# Editing a minibinder against glutaconyl-CoA decarboxylase subunit gamma

The target is glutaconyl-CoA decarboxylase subunit gamma from Acidobacteriota.

Target sequence: MKRTLTIGDETHELELHRRHGQLFMVWDGEEMPLDIVRVEPTSYSIIMDGHSVGVNIDRIRCADPDLHGFRASLYDGAYEFTLQDPNKTLLAAAMARAKQGGTGLIKALMPGKVIKLFVHEGEQVEEGQPILILEAMKMQNEYVAPFAGTVKAIHAVEGVNLEIHAPMLTLEPAAAAQ

Starting binder: MSIEEIRRKLRRFFRRQGFSEELFEDTMDELEDMVYFYGDPESAEMLLKPGNSRLLYFFVEEVQEANQ

A model of the two together, with the target as the first chain:
Amino acid sequence: MKRTLTIGDETHELELHRRHGQLFMVWDGEEMPLDIVRVEPTSYSIIMDGHSVGVNIDRIRCADPDLHGFRASLYDGAYEFTLQDPNKTLLAAAMARAKQGGTGLIKALMPGKVIKLFVHEGEQVEEGQPILILEAMKMQNEYVAPFAGTVKAIHAVEGVNLEIHAPMLTLEPAAAAQ
Amino acid sequence: MSIEEIRRKLRRFFRRQGFSEELFEDTMDELEDMVYFYGDPESAEMLLKPGNSRLLYFFVEEVQEANQ
Repeated sequence: MKRTLTIGDETHELELHRRHGQLFMVWDGEEMPLDIVRVEPTSYSIIMDGHSVGVNIDRIRCADPDLHGFRASLYDGAYEFTLQDPNKTLLAAAMARAKQGGTGLIKALMPGKVIKLFVHEGEQVEEGQPILILEAMKMQNEYVAPFAGTVKAIHAVEGVNLEIHAPMLTLEPAAAAQ
Repeated sequence: MSIEEIRRKLRRFFRRQGFSEELFEDTMDELEDMVYFYGDPESAEMLLKPGNSRLLYFFVEEVQEANQ
């Protein structure tokens, strides 16, 4: 996720991503490994070149309602910065999809072969109802409906190998039968 | 609800979904930010209430899209 951070008059772009449990930060286009641990609700330990740096983060008032203000306190002083709050945007988008009856696309967790389909297009399913079995490395993985709804489309074919993230099934939320 | 309860409930939801472990950690980071930095534990708890699985599923997908 890209975030815009402003410190004083400087604006920086950062991204955080995770690979094999290792956190990385992209700072103004440059990637660096990030070794950071939350030690208290608002306190972090950052390890840089074998040294531990303690940081405490406080929220502060920000005049712009679209931004969040923070103060980072370190051994050498305090630094105030602002961030755009992406969580309100993500939650608002999810709520809009839920209100508008948005569909869910169920994808393969790992490369594998679909060995059984339990449902067909147009079938109504309940949350937790088995929908298919994907065989990967001779282990059978049962996938279930993440919410109640109607099977809008089946993209998986029994006996066909799928790659990781391949679409398998589109689930339409239950029509308002209320 | 404690952060440990939130993590446990999110892990239970992720079981047998087509989402990666990386996405689990990214989603958990967003929920922790709601609780610790934005002062909005109620939104995190709402996402994990029984009966809100559809909303939670969409939220996880929004986190996934934002991190591509």

All structures and binding outcomes here are computed predictions, not measurements.

## F19L/R54E/F58Y

F19L/R54E/F58Y likely disfavors complex formation, according to the prediction. In the binder's fourth helix, Arg54 packs on target Ala98, Phe147 and Pro173 and hydrogen-bonds to the Ala98 backbone. Glutamate cannot donate that bond and loses Ala98 altogether. Binder Tyr58 gives up the contact Phe58 makes with target Thr103, while Leu19, in a binder loop, settles against target Leu109. The losses may outweigh the gains, but no single edit can be blamed. The starting design remains the parent, the design on which the next edit is made.

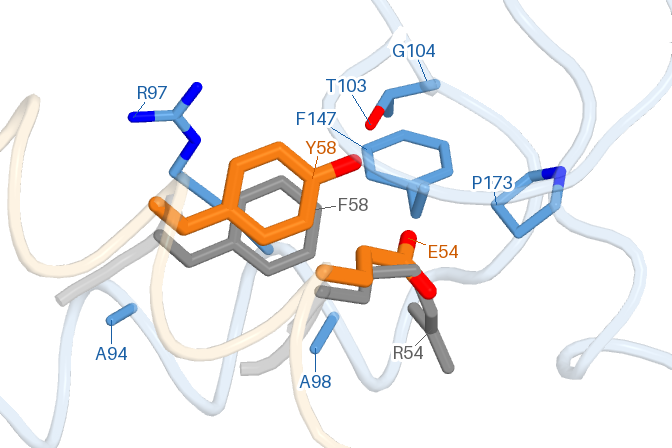
F58Y and R54E near target Ala98, Thr103, Phe147 and Pro173, with old side chains gray, new ones orange and target residues blue. Only one of the repeated predictions is pictured each time, with dashes for its possible hydrogen bonds; only those that persist from model to model count as bonds in the text.

## R54K

Predicted binding after R54K is essentially unchanged. Lysine keeps the backbone hydrogen bond to target Ala98 and the packing on Ala98, Phe147 and Pro173. Its long carbon chain and positive tip apparently do the same job as arginine's. The parent keeps Arg54.

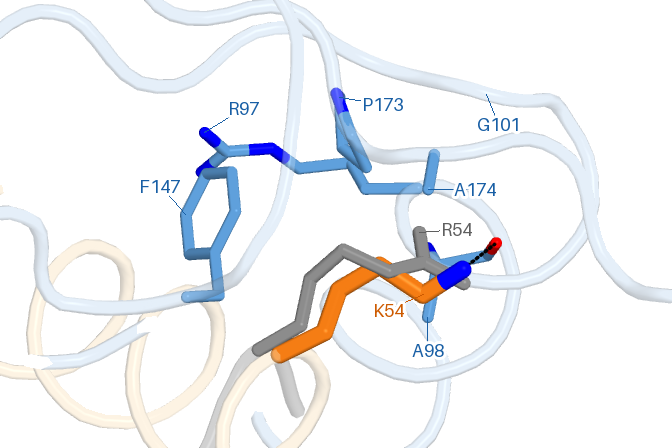
R54K near target Ala98, Phe147 and Pro173.

## E22D

Predicted binding strength for the E22D variant is higher than for the parent. Glu22, in the binder's second helix, only grazes target Arg18, Arg19 and His20. Aspartate packs on both arginines and hydrogen-bonds to the backbone of His20 and Gly21. The shorter side chain probably places its carboxylate better against this target loop, enough to offset a lost salt bridge between binder Asp33 and target Arg3. This variant becomes the parent.

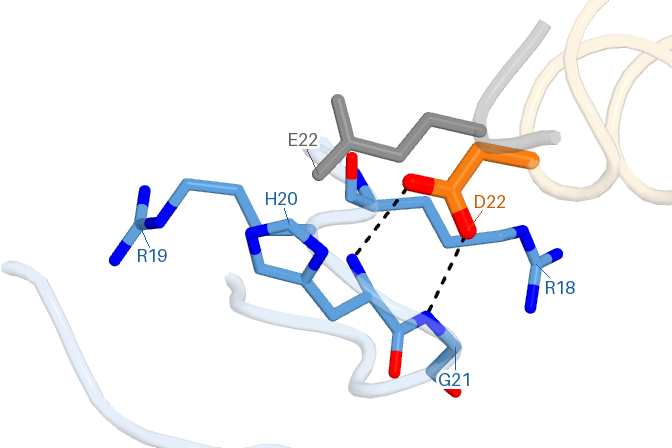
E22D beside target Arg18, Arg19, His20 and Gly21.

## D26Q

The D26Q variant looks like a worse binder than the parent in the model. One helical turn beyond Asp22, binder Asp26 forms a salt bridge with target Arg18. Neutral glutamine hardly reaches that arginine, and Asp22 stops packing on it too. The Asp33 bridge to target Arg3 returns without rescuing the variant, which suggests that negative charge at 26 matters. Asp26 stays.

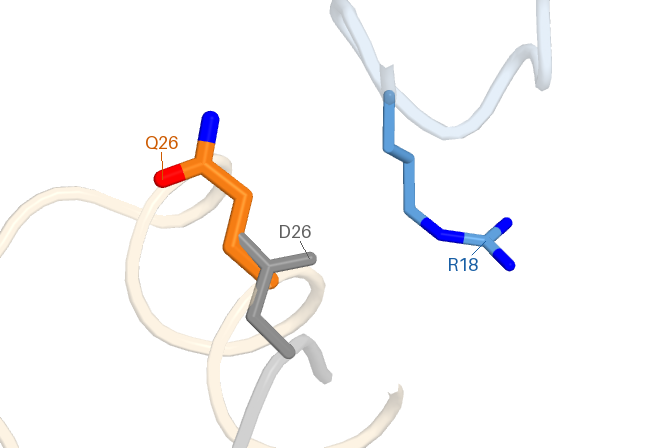
D26Q beside target Arg18.

## R54Y

With R54Y, the binder is predicted to hold the target more tightly. Tyrosine gives up the hydrogen bond to target Ala98 but still packs on Ala98, Phe147 and Pro173, and also reaches Ala175. Binder Phe13, Ser53 and Tyr57 gain packing on target Pro146, Phe147 and Gly104, respectively. A broad ring seems to suit this largely nonpolar patch better than a flexible, charged chain. Tyr54 is carried forward.

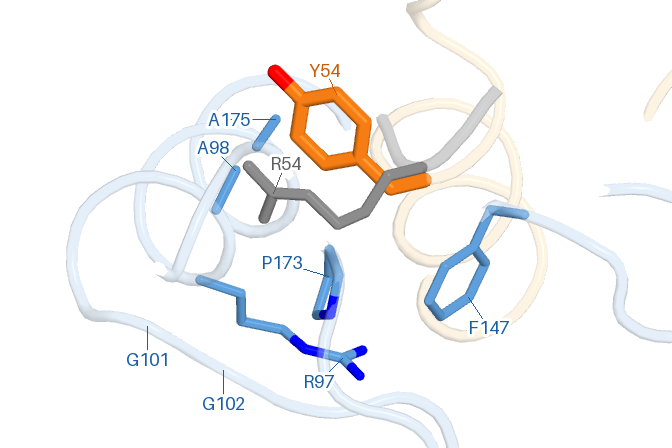
R54Y among target Ala98, Phe147, Pro173 and Ala175.

## D29T/L55Y/E62I

D29T/L55Y/E62I is predicted to strongly disfavor complex formation. The model cannot place this variant reliably, so only the parent's contacts offer clues. Binder Asp29 pairs with target Arg18, and Leu55 rests on target Ala94 and Met95. Binder Glu62 lies along target Leu90, Ala93 and Ala94 and pairs with Arg97. Removing the charges or crowding the leucine's site could each contribute. The parent is retained.

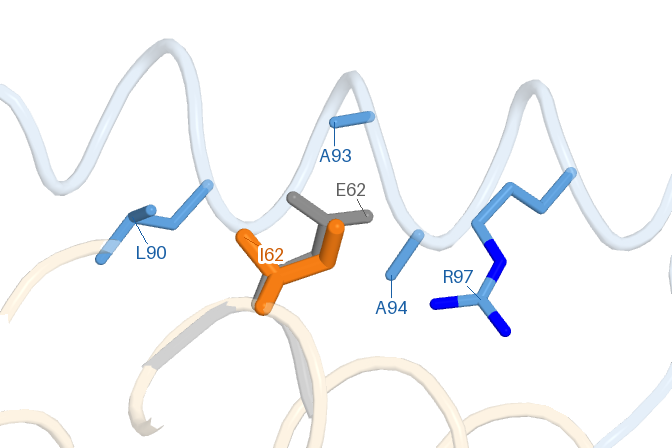
E62I near target Leu90, Ala93, Ala94 and Arg97, with the variant laid onto the parent's pose.

## Y38T

Modelled binding after Y38T is about the same. Tyr38, in the binder's second helix, packs on target His68, Phe70 and Asp85, hydrogen-bonds to Asp85, and makes a backbone hydrogen bond to Arg59. Threonine keeps only the His68 contact, while binder Tyr36 gains a hydrogen bond to target Arg38. The ring's many contacts may be worth less than they appear. Tyr38 remains in the parent.

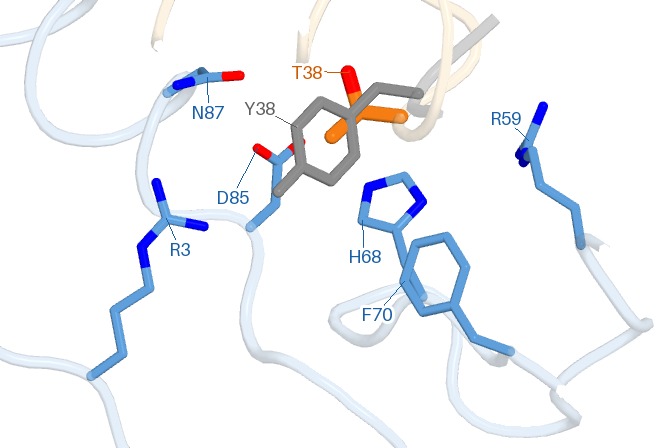
Y38T near target Arg59, His68, Phe70 and Asp85.

## Y38H

Predicted binding strength for Y38H is roughly level with the parent's. Histidine packs on target His68 and Asn87, dropping tyrosine's contacts with Arg59, Phe70 and Asp85. Like threonine, it suggests that a smaller polar residue suffices here. The edit is not adopted.

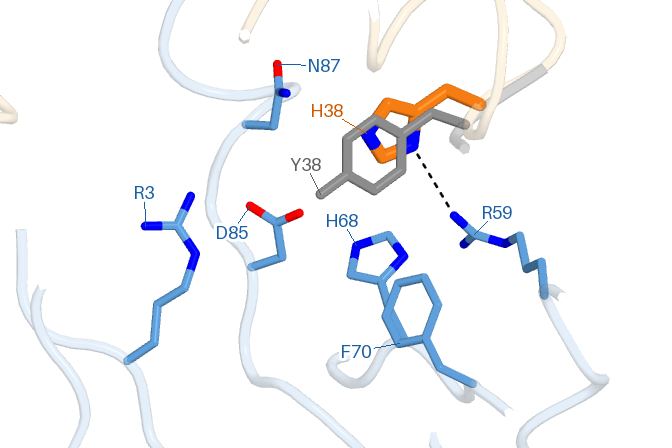
Y38H near target His68, Phe70, Asp85 and Asn87.

## E62P

The E62P variant looks like a far worse binder in the prediction, and no trustworthy pose emerges. Proline cannot replace the glutamate's salt bridge to target Arg97. It also lacks a backbone amide hydrogen, so it may distort the binder's fourth helix where it meets target Leu90, Ala93 and Ala94. The earlier variant containing isoleucine here also fares badly, which fits a need for glutamate without proving it. Glu62 stays.

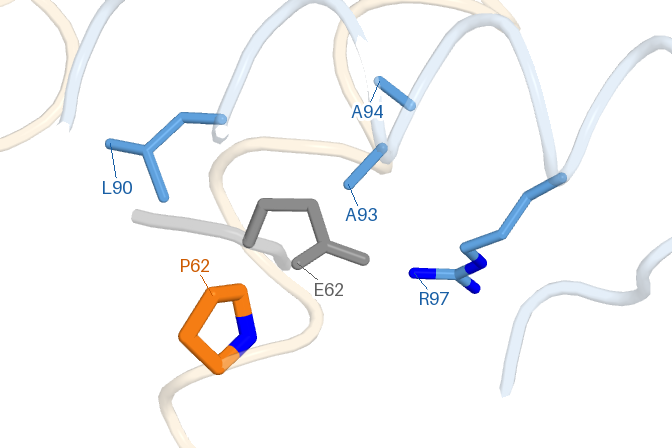
E62P near target Leu90, Ala93, Ala94 and Arg97, with the variant laid onto the parent's pose.

## R16W/L55I/A66L

With R16W/L55I/A66L, the binder is expected to bind much more loosely. Arg16, in a binder loop, forms a salt bridge with target Glu142, and both packs on Val144 and shares a backbone hydrogen bond with it. Tryptophan instead lies on target Met110, Pro111 and Met137, and the whole pose shifts. Binder Ile55 keeps leucine's partners, while Leu66 adds target Met1 to its Leu90 contact. Losing the arginine anchor is a plausible cause, though it is not isolated. None of these edits is kept.

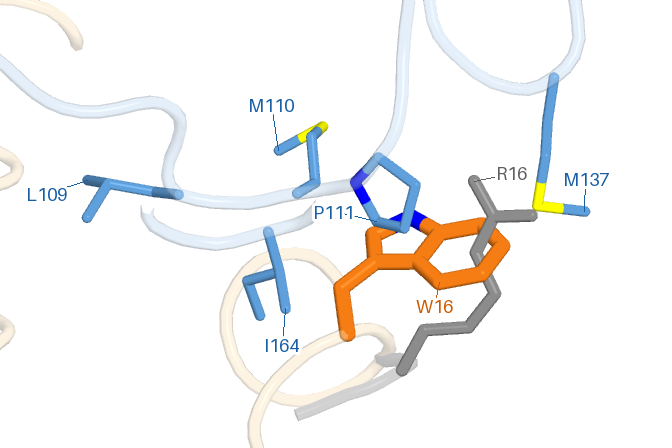
R16W near target Met110, Pro111 and Met137, with the old binder laid onto the new pose.

## G39S/S43A/F59Y

G39S/S43A/F59Y likely favors complex formation, the model indicates. Binder positions 39, in a loop, and 43, in the third helix, only brush target Arg59 and Leu91, respectively, both before and after. Binder Tyr59 packs on target Leu90 and Leu91 as phenylalanine does. Elsewhere, binder Asp33 gains a salt bridge to target Arg38, and Tyr38 loses its backbone bond to Arg59. These contacts do not clearly explain the gain or single out an edit. All three enter the parent.

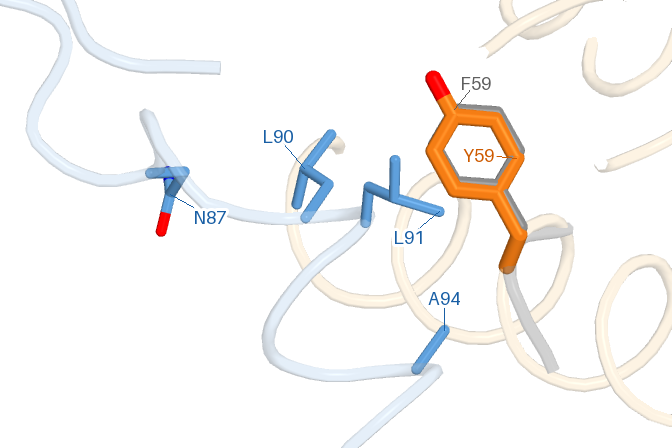
F59Y beside target Leu90 and Leu91.

## D26Y/Y38L/L47F

Predicted binding after D26Y/Y38L/L47F is sharply reduced, with no dependable pose. In the parent, binder Asp26 pairs with target Arg18, Tyr38 touches target His68, and Leu47 rests on target Leu91. Given D26Q, the lost charge is a reasonable suspect. Position 38 tolerates other substitutions, but neither leucine there nor the bulkier Phe47 is tested alone. The parent stands.

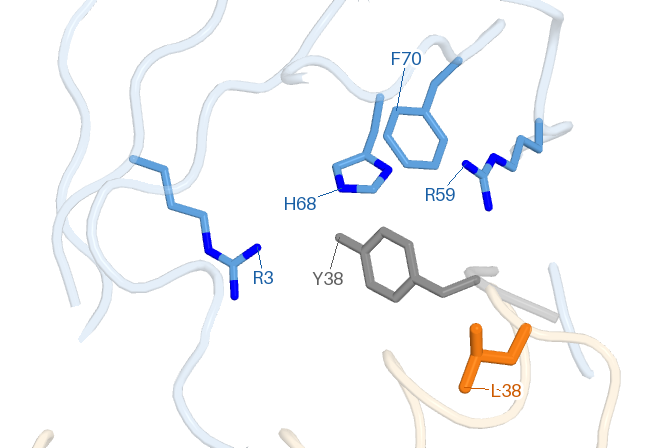
Y38L near target Arg59, His68 and Phe70, with the variant laid onto the parent's pose.

## Q17S

Computed binding strength for Q17S is lower than for the parent. Binder Gln17 packs on target Pro146, which the shorter serine scarcely reaches. Neighboring Arg16 loses its salt bridge to target Glu142 and its backbone bond to Val144, and binder Glu61 loses a hydrogen bond to the target Leu105 backbone. Glutamine may therefore help hold the binder's loop in position. Gln17 stays.

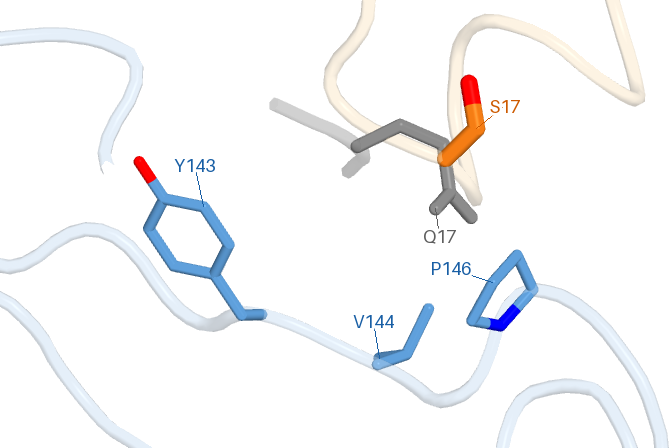
Q17S near target Tyr143, Val144 and Pro146.

## E30D

In the model, E30D looks like neither a better nor a worse binder than the parent. Glu30, in the binder's second helix, forms a salt bridge with target Arg3. Aspartate loses it but packs on target Asn87 and makes a backbone hydrogen bond to it, apparently an even trade. The parent keeps Glu30.

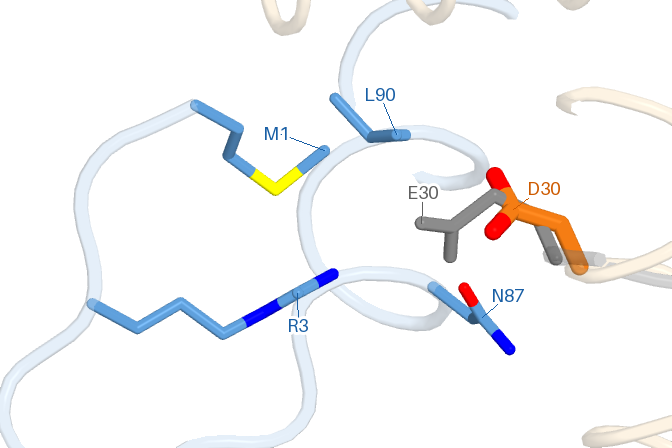
E30D near target Arg3 and Asn87.

## F13W/Y54D/E61S

With F13W/Y54D/E61S, the binder is predicted to bind far more loosely. Binder Phe13 packs on target Pro146, and Tyr54 covers target Ala98, Phe147, Pro173 and Ala176; neither replacement makes a lasting contact. Binder Ser61 loses glutamate's salt bridge to target Arg97 and its hydrogen bond to the Leu105 backbone. Binder Arg16 also lets go of target Glu142 and Val144. A short acid seems ill suited to the nonpolar patch at 54, but any of the edits could contribute. They are discarded.

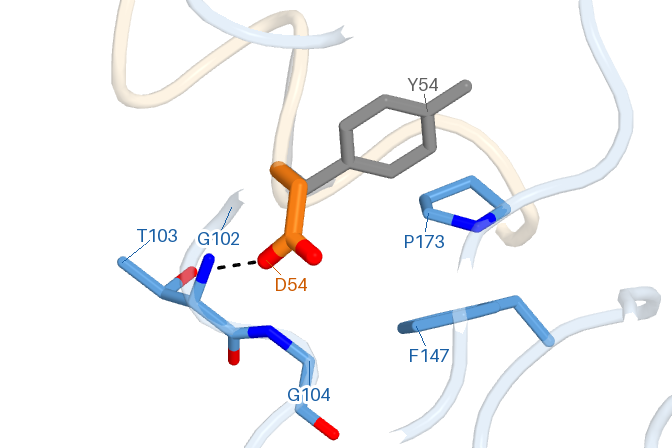
Y54D near target Phe147 and Pro173, with the old binder laid onto the new pose.

## The resulting design

The best design carries E22D/G39S/S43A/R54Y/F59Y. It is predicted to bind far better than the starting binder, with a confidently modelled interface.

Final binder: MSIEEIRRKLRRFFRRQGFSEDLFEDTMDELEDMVYFYSDPEAAEMLLKPGNSYLLYFYVEEVQEANQ

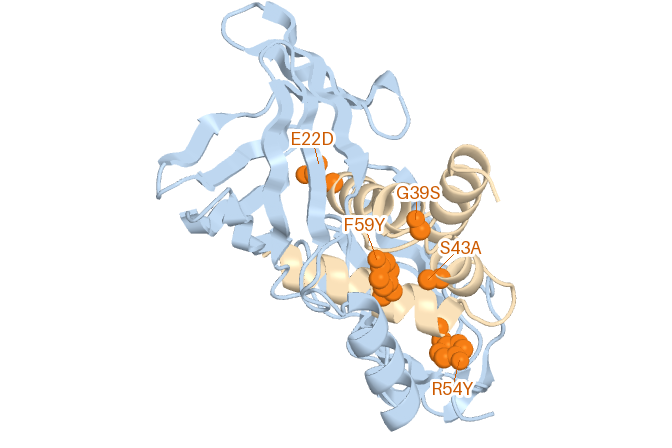
The final complex, with the target pale blue, the binder pale orange and side chains that differ from the start as orange spheres.

## What this target wants from a binder

Along the binder's second helix, the predictions favor acids facing the target's arginines. Single edits support a short aspartate at 22, against the His20–Gly21 backbone, and a negative charge at 26, against Arg18. Binder Asp29, Glu32 and Asp33 add salt bridges, though their individual worth is untested. Position 30 accepts either acid, and 38 accepts tyrosine, threonine or histidine.

Along the fourth helix, the predictions favor tyrosine at 54, over target Ala98, Phe147 and Pro173. Binder Leu55, Tyr57, Phe58 and Tyr59 extend the packing, while Glu61 and Glu62 pair with target Arg97. In the binder's first loop, they favor glutamine at 17 against target Pro146, which appears to support Arg16 on target Glu142 and Val144.

The predictions argue against proline at 62, neutralizing 26 and shortening 17 to serine. Acids at 54 and tryptophan at 16 also look unfavorable, although that evidence comes only from combined edits.